Researcher: This site on a GIY-YIG domain-containing protein mixes charged helical side chains with hydrophobic strand residues and backbone groups, so a binder has to pair charges, cover nonpolar surface and supply hydrogen bonds all at once.

The target sequence is: MFYVYVLKCRDDSLYTGYTNDIKKRLKMHNDGKASKYTRSRRPVKLIAQWPFKNKSEAMKHEIKFKALPRKEKIKSIERCF

The starting antibody Fv is: VH: QVQLVQSGAEVKKPGASVKVSCKGSGYDFDDLATHWVRQAPGQRLEWIGEIFIEYDTAYYNQKFKGRVTLTVDISASTAYMELSSLRSEDTAVYYCARLYFGDDVNDLRWVWGQGTLVTVSS VL: DVVMTQSPLSLPVTPGEPASISCRSSQSVLLFPFFNLLNWYLQKPGQSPQLLIYGASIRESGVPDRFSGSGSGTDFTLKISRVEAEDVGVYYCMQTVQDPYTFGQGTKVEIK

Structure prediction before any mutation:
């Protein structure tokens, strides 16, 4: 099971990634061990996660989500709750 | 504590307008939308629309297009819904709602205002 | 608009017994292979709506595990394994797959 996830950074920017282990990946981000983008913008907060069957499907949706304008990203997140 | 407090009940005549306020507290009034939903007596819930702080972007139920305006005053942490050309069928309780994230998605909840009764009668 | 249809509209129950509420959408609410944009709300008498279930099956924080949601695409079910007196109110399904967001007619659950 793979996940596309969205983090809200300290500066209110959004980071999108994919992983097979949300808890481990979130800890890595907050430990400064995951991405240089999030390292300088800690702490980060998980605000969305979406499950997919496999890595390929998760990657497709990550790419599509990243391309959205910020307001469409937020609307897409809110619609899921 | 995160809460939304709405303005008080209103009585209006047909053809008038009403503006309902929704003040947020206990959390940054930022990039999440404020949603508006109404419920006429004995009827189902009806989504009116939502507004995002960024760029004053609002999405409306087409049923209300041209009569409803959603706005935000960031400095007052307050969202507004204005409905014009009121008719008797607009009599309803109007709610605002916002999504709140605590420390992560597991501390997610919707926060609803207490509701504002708008009565339209001649 | 996506039409949401609930059944039954009135559901008298005996405390301790199970209850089941059906919701059908006029269009698929499936966003991804696993994620349905389908919520369940409870509105208790005199209160604002409260979210019970999102994503068709995911319980909101603090919602008792006697509530469960199931279904995919167009057909959904909310189950209460053992109804308690505090569960009285009107239950709504809601779709968020397209604007406008739309609700079912409501199912009034009451103690008989």
């Amino acid at each position: 099971m793979f996940y596309v996830y969205v983090l809200k950074c300290r500066d209110d920017s959004l980071y999108t990634g994919y992983t097979n282990d949300i808890k481990k990946r979130l800890k890595m981000h907050n430990d400064g061990k995951a991405s240089k983008y999030t390292r300088s913008r800690r702490p980060v907060k998980l605000i969305a996660q979406w499950p997919f069957k496999n890595k390929s499907e998760a990657m497709k949706h990550e790419i599509k989500f990243k391309a959205l304008p910020r307001k469409e990203k937020i609307k897409s997140i809110e619609r899921c709750f | 504590q995160v809460q939304l407090v709405q303005s008080g009940a209103e009585v209006k005549k047909p053809g008038a307008s009403v503006k309902v306020s929704c003040k947020g507290s206990g959390y940054d009034f930022d990039d999440l939308a404020t949603h508006w939903v109404r419920q006429a007596p004995g009827q189902r819930l009806e989504w009116i629309g939502e507004i995002f702080i960024e760029y004053d972007t609002a999405y409306y139920n087409q049923k209300f297009k041209g009569r409803v305006t959603l706005t935000v005053d960031i400095s007052a942490s307050t969202a507004y819904m204005e409905l014009s050309s009121l008719r008797s069928e607009d009599t309803a309780v109007y709610y605002c709602a916002r999504l709140y994230f605590g420390d992560d998605v597991n501390d997610l909840r919707w926060v609803w205002g207490q509701g504002t009764l708008v009565t339209v009668s001649s | 608009d996506v039409v949401m249809t609930q059944s039954p509209l009135s559901l008298p129950v005996t405390p301790g017994e199970p209850a089941s509420i059906s919701c059908r959408s006029s269009q698929s609410v499936l966003l991804f292979p696993f994620f349905n944009l389908l919520n369940w709300y409870l509105q208790k008498p005199g209160q604002s709506p409260q979210l019970l279930i999102y994503g068709a099956s995911i319980r909101e924080s603090g919602v008792p595990d006697r509530f469960s949601g199931s279904g995919s695409g167009t057909d959904f079910t909310l189950k209460i394994s053992r109804v308690e007196a505090e569960d009285v109110g009107v239950y709504y399904c809601m779709q968020t797959v397209q604007d406008p967001y739309t609700f079912g007619q409501g199912t009034k659950v009451e103690i008989k």

How do they meet?

Modeller: The structures are computed, so every effect on binding is a prediction rather than a measurement. HC and LC mark the antibody's heavy and light chains, each numbered sequentially; residues without either label are the target's. HC Asp31 pairs with Lys8 and Arg70, and LC Asp99 with Lys75 and Arg79. Both chains surround the target's terminal Phe81, while CDR-H3 reaches the strand at Leu46 and Ile47.

Researcher: What does HC Tyr55→Asp do in CDR-H2?

Modeller: The variant is about as likely to bind, by the model, so the start remains the working design. Tyrosine has no stable target contact, whereas aspartate forms a salt bridge with Lys71. The cost of taking water from the charges may cancel their attraction.

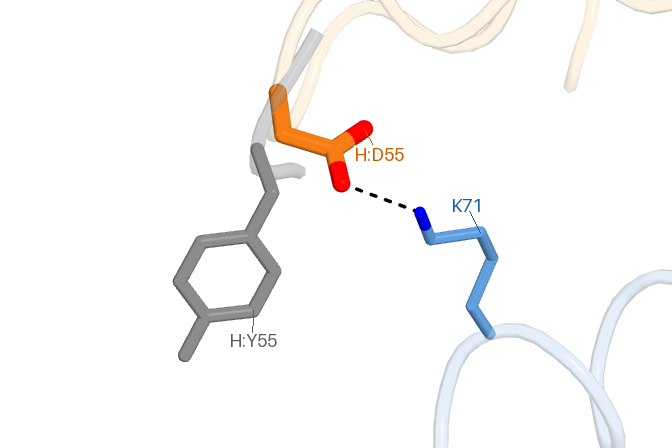
HC Tyr55→Asp beside target Lys71, with the old side chain gray, the new one orange and the target blue. Each close-up shows one of several predicted models, with close polar atoms joined by dashes; the text follows the consensus of the predictions, so the two can differ.

Researcher: And LC Asp99→Pro in CDR-L3?

Modeller: That is expected to hurt. Proline cannot replace the salt bridges to Lys75 and Arg79, and it restricts the backbone. Either could matter, but the variant has no reliable modelled placement.

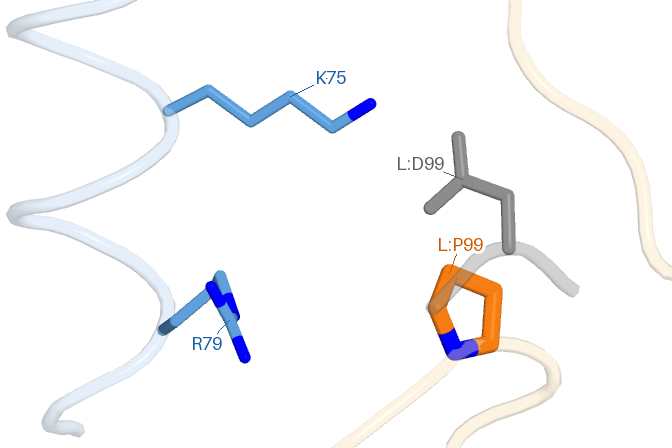
LC Asp99→Pro with target Lys75 and Arg79.

Researcher: What about LC Tyr54→His + LC Thr96→Asp?

Modeller: The pair is far inferior by the score. Originally, the framework tyrosine rests against Phe81, and the CDR-L3 threonine touches and hydrogen-bonds to Arg79. The new arrangement is uncertain, and neither change can be blamed alone.

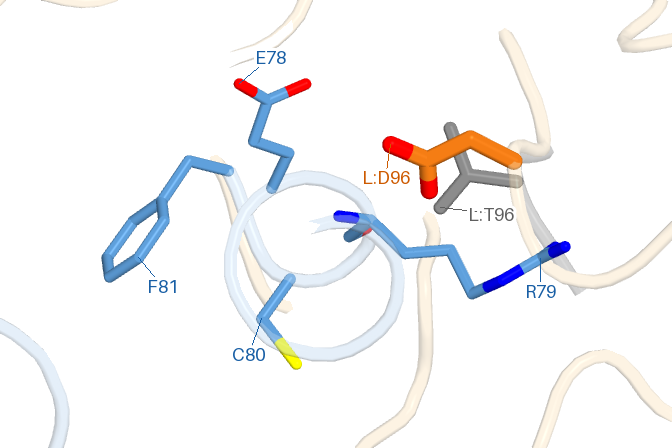
LC Thr96→Asp, overlaid on the earlier design's pose, with target Glu78, Arg79, Cys80 and Phe81.

Researcher: How does LC Tyr54→Trp fare alone?

Modeller: It is less likely to bind, by the model. The larger ring may fit poorly where tyrosine meets Phe81, though the complex is too uncertain to show this.

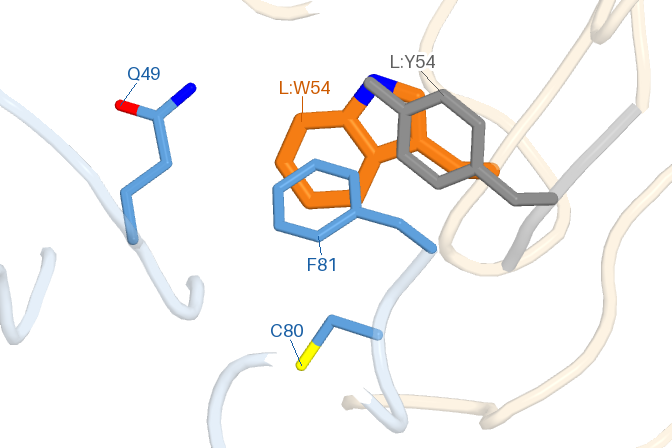
LC Tyr54→Trp with target Gln49, Cys80 and Phe81.

Researcher: What happens with HC Val105→Ile in CDR-H3?

Modeller: It is expected to help, and it enters the working design. Isoleucine keeps valine's backbone hydrogen bond with Leu46 and its packing against Leu46 and Phe81, and also reaches Ile47 and Ala48. One extra carbon probably covers the hydrophobic strand more fully, outweighing a lost hydrogen bond between HC Tyr59 and Glu72.

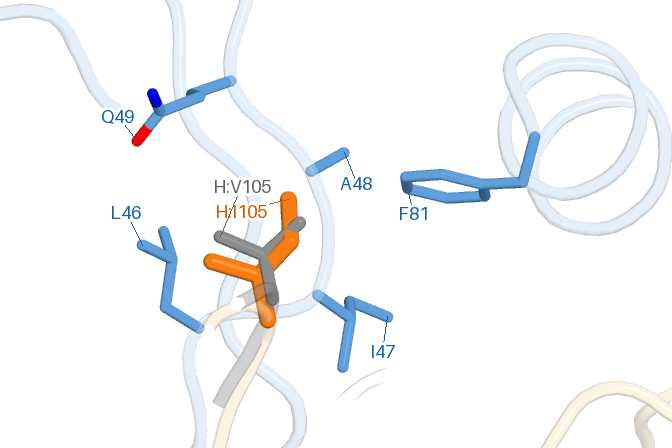
HC Val105→Ile with target Leu46, Ile47, Ala48, Gln49 and Phe81.

Researcher: And HC Thr57→Asp in CDR-H2?

Modeller: By the score, it is inferior to the working design. Aspartate retains threonine's contact with Lys71 and adds a salt bridge, while HC Asp30 pairs with Lys8. However, HC Phe101 leaves Phe81 and HC Asp104 leaves Leu46. The added ion pairs may not repay that rearrangement.

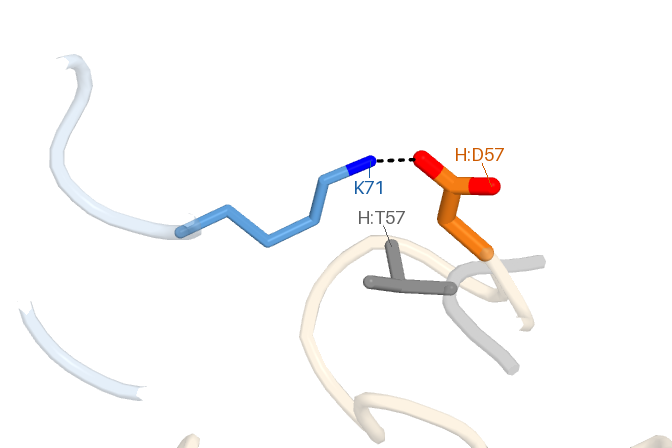
HC Thr57→Asp beside target Lys71.

Researcher: What does HC Phe101→Leu do in CDR-H3?

Modeller: It is roughly level by the score and is not kept. Leucine still touches Ile47 but exchanges Phe81 for Lys45. HC Tyr59 regains its bond to Glu72 as LC Asp99 loses its bridge to Arg79, so the trades may balance.

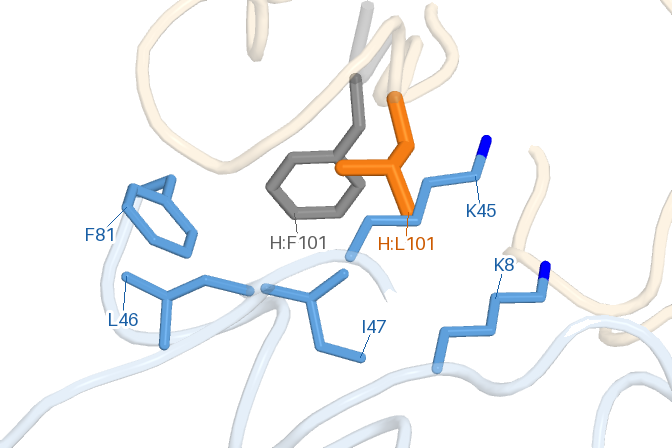
HC Phe101→Leu with target Lys8, Lys45, Leu46, Ile47 and Phe81.

Researcher: What about HC Ile105→Val + HC Trp110→Arg + LC Phe32→Asn?

Modeller: Together they are expected to hurt. Arginine preserves tryptophan's contacts with Phe81 and adds a salt bridge to Glu78. But valine now meets Leu26 instead of the strand and Phe81, and the CDR-L1 asparagine keeps Phe52 while losing Trp50 and His61. Reduced nonpolar coverage is a plausible cause.

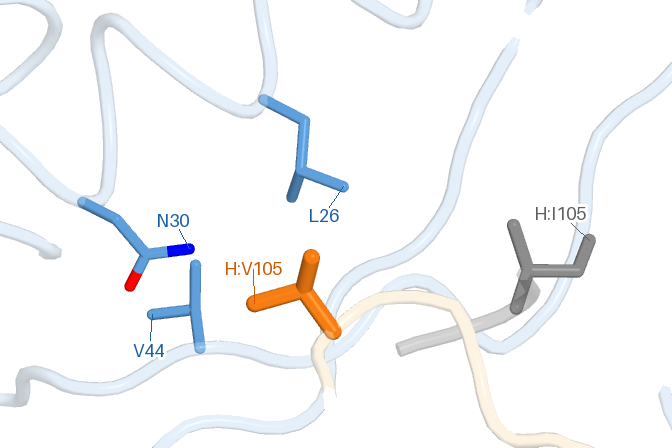
HC Ile105→Val, with the old binder overlaid on the new pose, near target Leu26, Asn30 and Val44.

Researcher: And HC Asp104→Thr in CDR-H3?

Modeller: This variant is less likely to bind, by the model. Aspartate lies against Leu46, whereas threonine finds no lasting partner, and neighbouring HC Ile105 loses Ala48. That suggests a shift in how the loop sits.

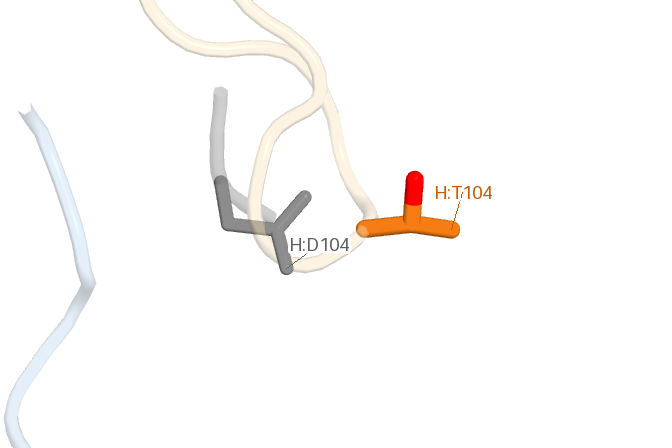
HC Asp104→Thr, with the old binder overlaid on the new pose and no target residue close enough to draw.

Researcher: What comes of HC Phe52→Lys + LC Asn39→Glu + LC Tyr54→Met?

Modeller: They are expected to hurt badly. In the working design, HC Phe52 covers Ile74, Lys75 and Glu78, LC Asn39 bonds to the backbone of Phe81, and LC Tyr54 leans on that same residue. New charges could disrupt both patches, but no dependable pose emerges to confirm it.

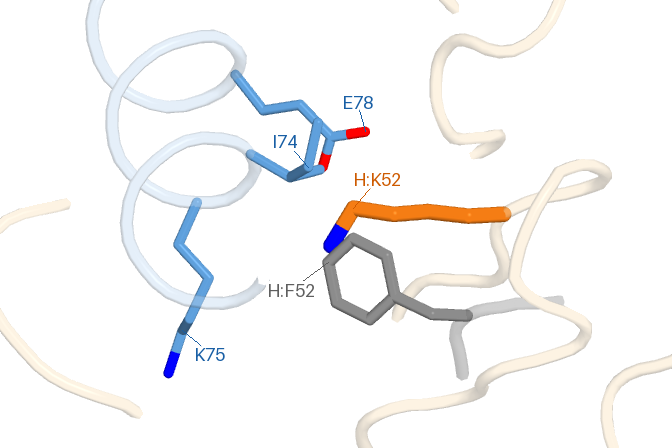
HC Phe52→Lys with target Ile74, Lys75 and Glu78.

Researcher: And HC Glu50→Tyr + HC Ile105→Trp + LC Phe32→Met?

Modeller: By the model, that combination is much less likely to bind. It removes the glutamate paired with Lys75, enlarges the residue fitted against the strand, and replaces the ring touching Trp50, Phe52 and His61. Where the replacements settle is unclear, as is each one's share of the loss.

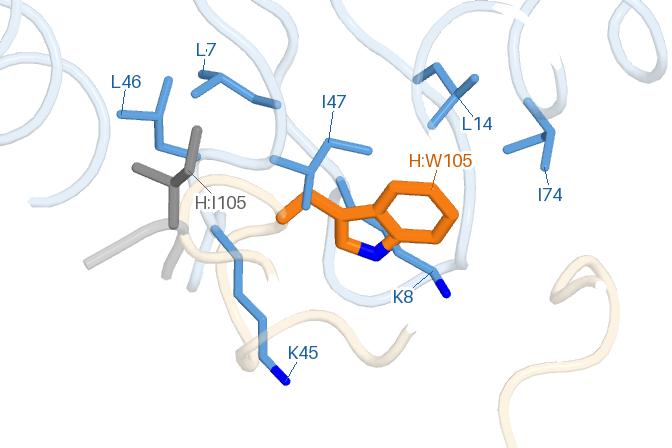
HC Ile105→Trp, overlaid on the earlier design's pose, with target residues including Lys45, Leu46 and Ile47.

Researcher: How about HC Leu108→Asn + LC Tyr101→Leu?

Modeller: The pair is superior by the score, and both carry forward. In CDR-H3, asparagine keeps leucine's contact with Phe81 and adds a hydrogen bond to the backbone of Ile47. In CDR-L3, leucine gives up tyrosine's hydrogen bond to Lys75 and lies against Arg79. HC Glu50 switches its salt bridge from Lys75 to Arg79, HC Leu99 gains Glu78 and HC Phe101 gains Ile77, though HC Asp31 loses Lys8 and Ile74. An amide suits an accessible strand backbone, but either change could drive the gain.

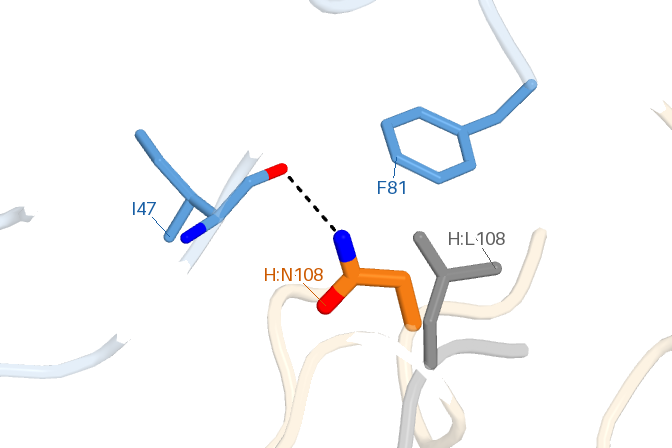
HC Leu108→Asn with target Ile47 and Phe81.

Researcher: What does HC Glu50→Trp + HC Thr57→Asp do?

Modeller: It is expected to hurt. Tryptophan rests on Lys75 and removes a negative charge near Glu78, but sacrifices the bridge to Arg79. Aspartate turns threonine's hydrogen bond with Lys71 into a salt bridge. That change is also unfavourable alone, so tryptophan's role is unresolved.

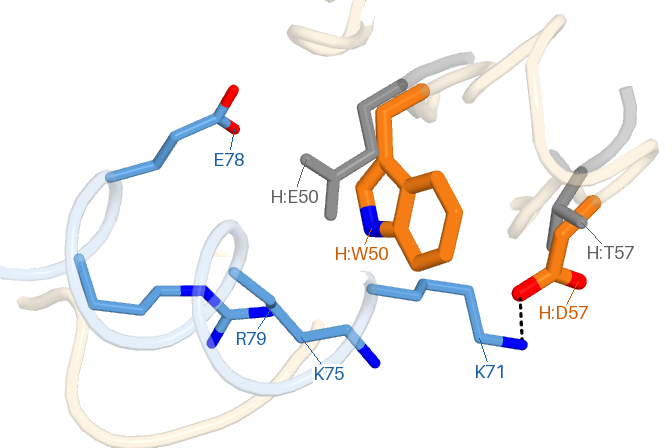
HC Glu50→Trp + HC Thr57→Asp with target Lys71, Lys75, Glu78 and Arg79.

Researcher: And HC Asp104→Trp + HC Ile105→Ser?

Modeller: The result is far inferior by the score. Tryptophan reaches Leu26, where aspartate only grazes Leu46. Serine retains Leu46 but loses isoleucine's contacts with Ile47, Ala48, Gln49 and Phe81. A small polar residue probably covers this patch poorly, although the changes are not separated.

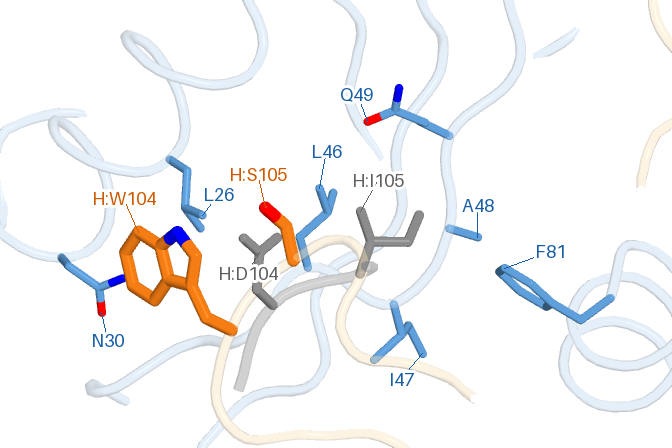
HC Asp104→Trp + HC Ile105→Ser with target residues including Leu26, Leu46, Ile47, Ala48 and Phe81.

Researcher: What about HC Tyr55→Asp on the present working design?

Modeller: It is expected to make little difference and is left out. Tyrosine now hydrogen-bonds to Arg70 and touches both Arg70 and Lys71. Aspartate trades these for a salt bridge to Lys71, apparently of similar worth.

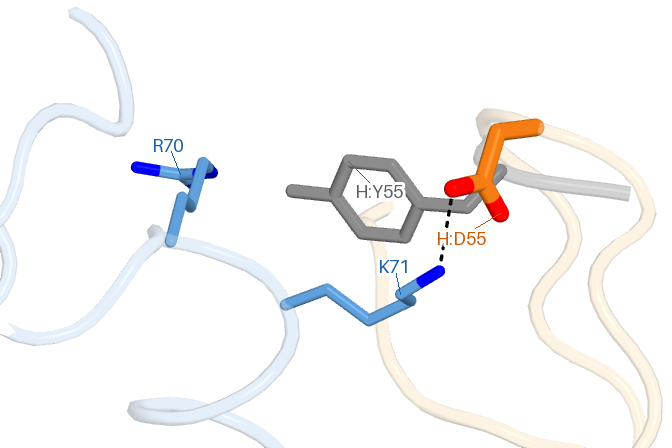
HC Tyr55→Asp with target Arg70 and Lys71.

Researcher: And HC Leu32→Arg + LC Leu37→Tyr, in each chain's first CDR?

Modeller: Binding is about equally likely, by the model, so neither is adopted. Arginine gives up leucine's contact with Glu78 and brings positive charge near Lys8. Tyrosine keeps Cys80, reaches Arg79 and hydrogen-bonds to Trp50. Repulsion may offset the added contacts here and elsewhere.

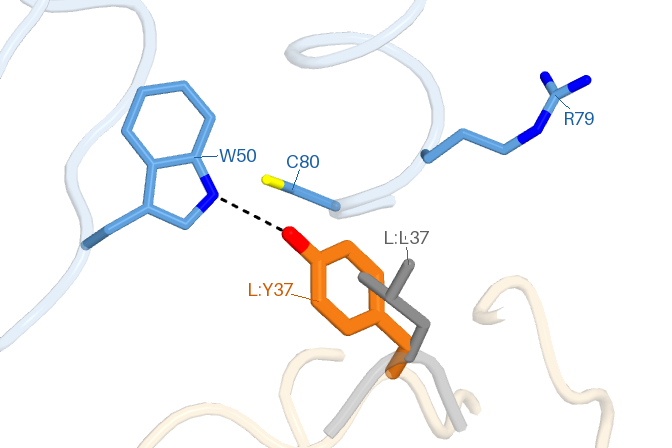
LC Leu37→Tyr with target Trp50, Arg79 and Cys80.

Researcher: What happens with HC Glu54→Ala + HC Asp104→Ser + LC Phe35→Tyr?

Modeller: This variant is more likely to bind, by the model, and becomes the working design. The CDR-L1 tyrosine preserves the ring's packing against Trp50 and Cys80 and adds a hydrogen bond to the backbone of Cys80. HC position 54 has no persistent contact before or after, and serine loses aspartate's faint touch on Leu46. Elsewhere, HC Asp31 regains Ile74 and HC His35 settles against Glu78. The new hydroxyl is a plausible explanation, but removing the two acids may also contribute.

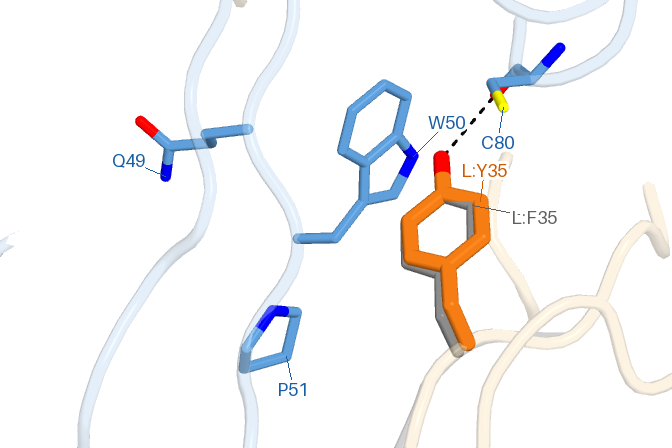
LC Phe35→Tyr with target Gln49, Trp50, Pro51 and Cys80.

Researcher: And HC Asp31→Val + HC Asn108→Met + LC Leu37→Phe?

Modeller: These are expected to hurt greatly. Valine keeps Ile74 but loses the salt bridge to Arg70, and methionine keeps Phe81 but loses the bond to the backbone of Ile47. Phenylalanine touches Arg79 as well as Cys80, while LC Phe32 loses Trp50. Extra packing appears elsewhere, yet seemingly cannot replace the specific polar partners.

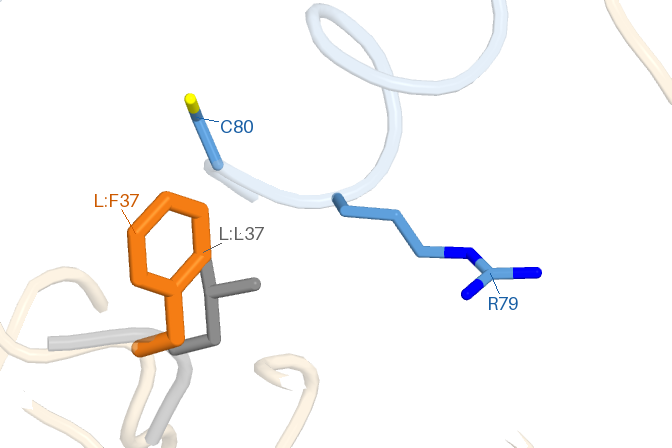
LC Leu37→Phe with target Arg79 and Cys80.

Researcher: Which design is best overall?

Modeller: The one carrying HC Glu54→Ala + HC Asp104→Ser + HC Val105→Ile + HC Leu108→Asn + LC Phe35→Tyr + LC Tyr101→Leu. It is far superior to the start by the score, and its interface is predicted with confidence.

Its sequence is: VH: QVQLVQSGAEVKKPGASVKVSCKGSGYDFDDLATHWVRQAPGQRLEWIGEIFIAYDTAYYNQKFKGRVTLTVDISASTAYMELSSLRSEDTAVYYCARLYFGDSINDNRWVWGQGTLVTVSS VL: DVVMTQSPLSLPVTPGEPASISCRSSQSVLLFPFYNLLNWYLQKPGQSPQLLIYGASIRESGVPDRFSGSGSGTDFTLKISRVEAEDVGVYYCMQTVQDPLTFGQGTKVEIK

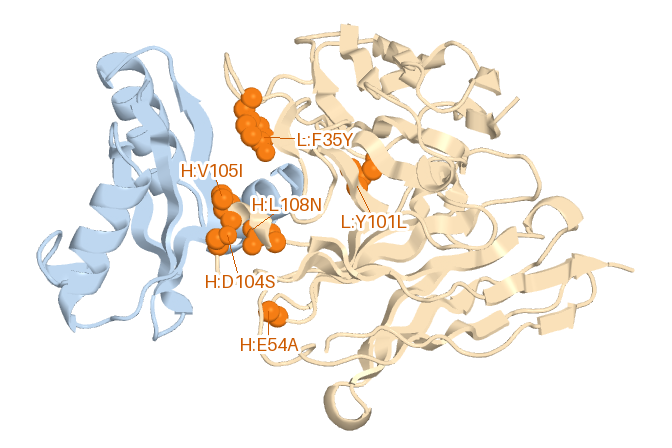
The whole final complex, with the target pale blue, the binder pale orange and side chains that differ from the start as orange spheres.

Researcher: So what does this target want from a binder?

Modeller: Along the strand from Leu46 to Gln49, the predictions favor a branched hydrophobic side chain at HC position 105, where isoleucine is the only gain isolated by a single change. They also favor designs that bond to the target's backbone without giving up packing, as HC Asn108 and LC Tyr35 do, though each arrives with other changes.

The favored interface surrounds Phe81 with HC Leu99, HC Ile105, HC Trp110 and LC Tyr54, and lays the rings of LC Phe32 and LC Phe34 along the stretch from Trp50 to Lys53. On the helical side, HC His35 hydrogen-bonds to Glu78, and acids meet bases: HC Asp31 with Arg70, HC Glu50 with Arg79, and LC Asp99 with Lys75 and Arg79.

The predictions argue against proline at LC position 99, tryptophan at LC position 54, threonine at HC position 104 and, less directly, very small or bulky residues at HC position 105. A new salt bridge is not enough in itself: aspartate facing Lys71 is expected to be neutral at HC position 55 and to hurt at HC position 57.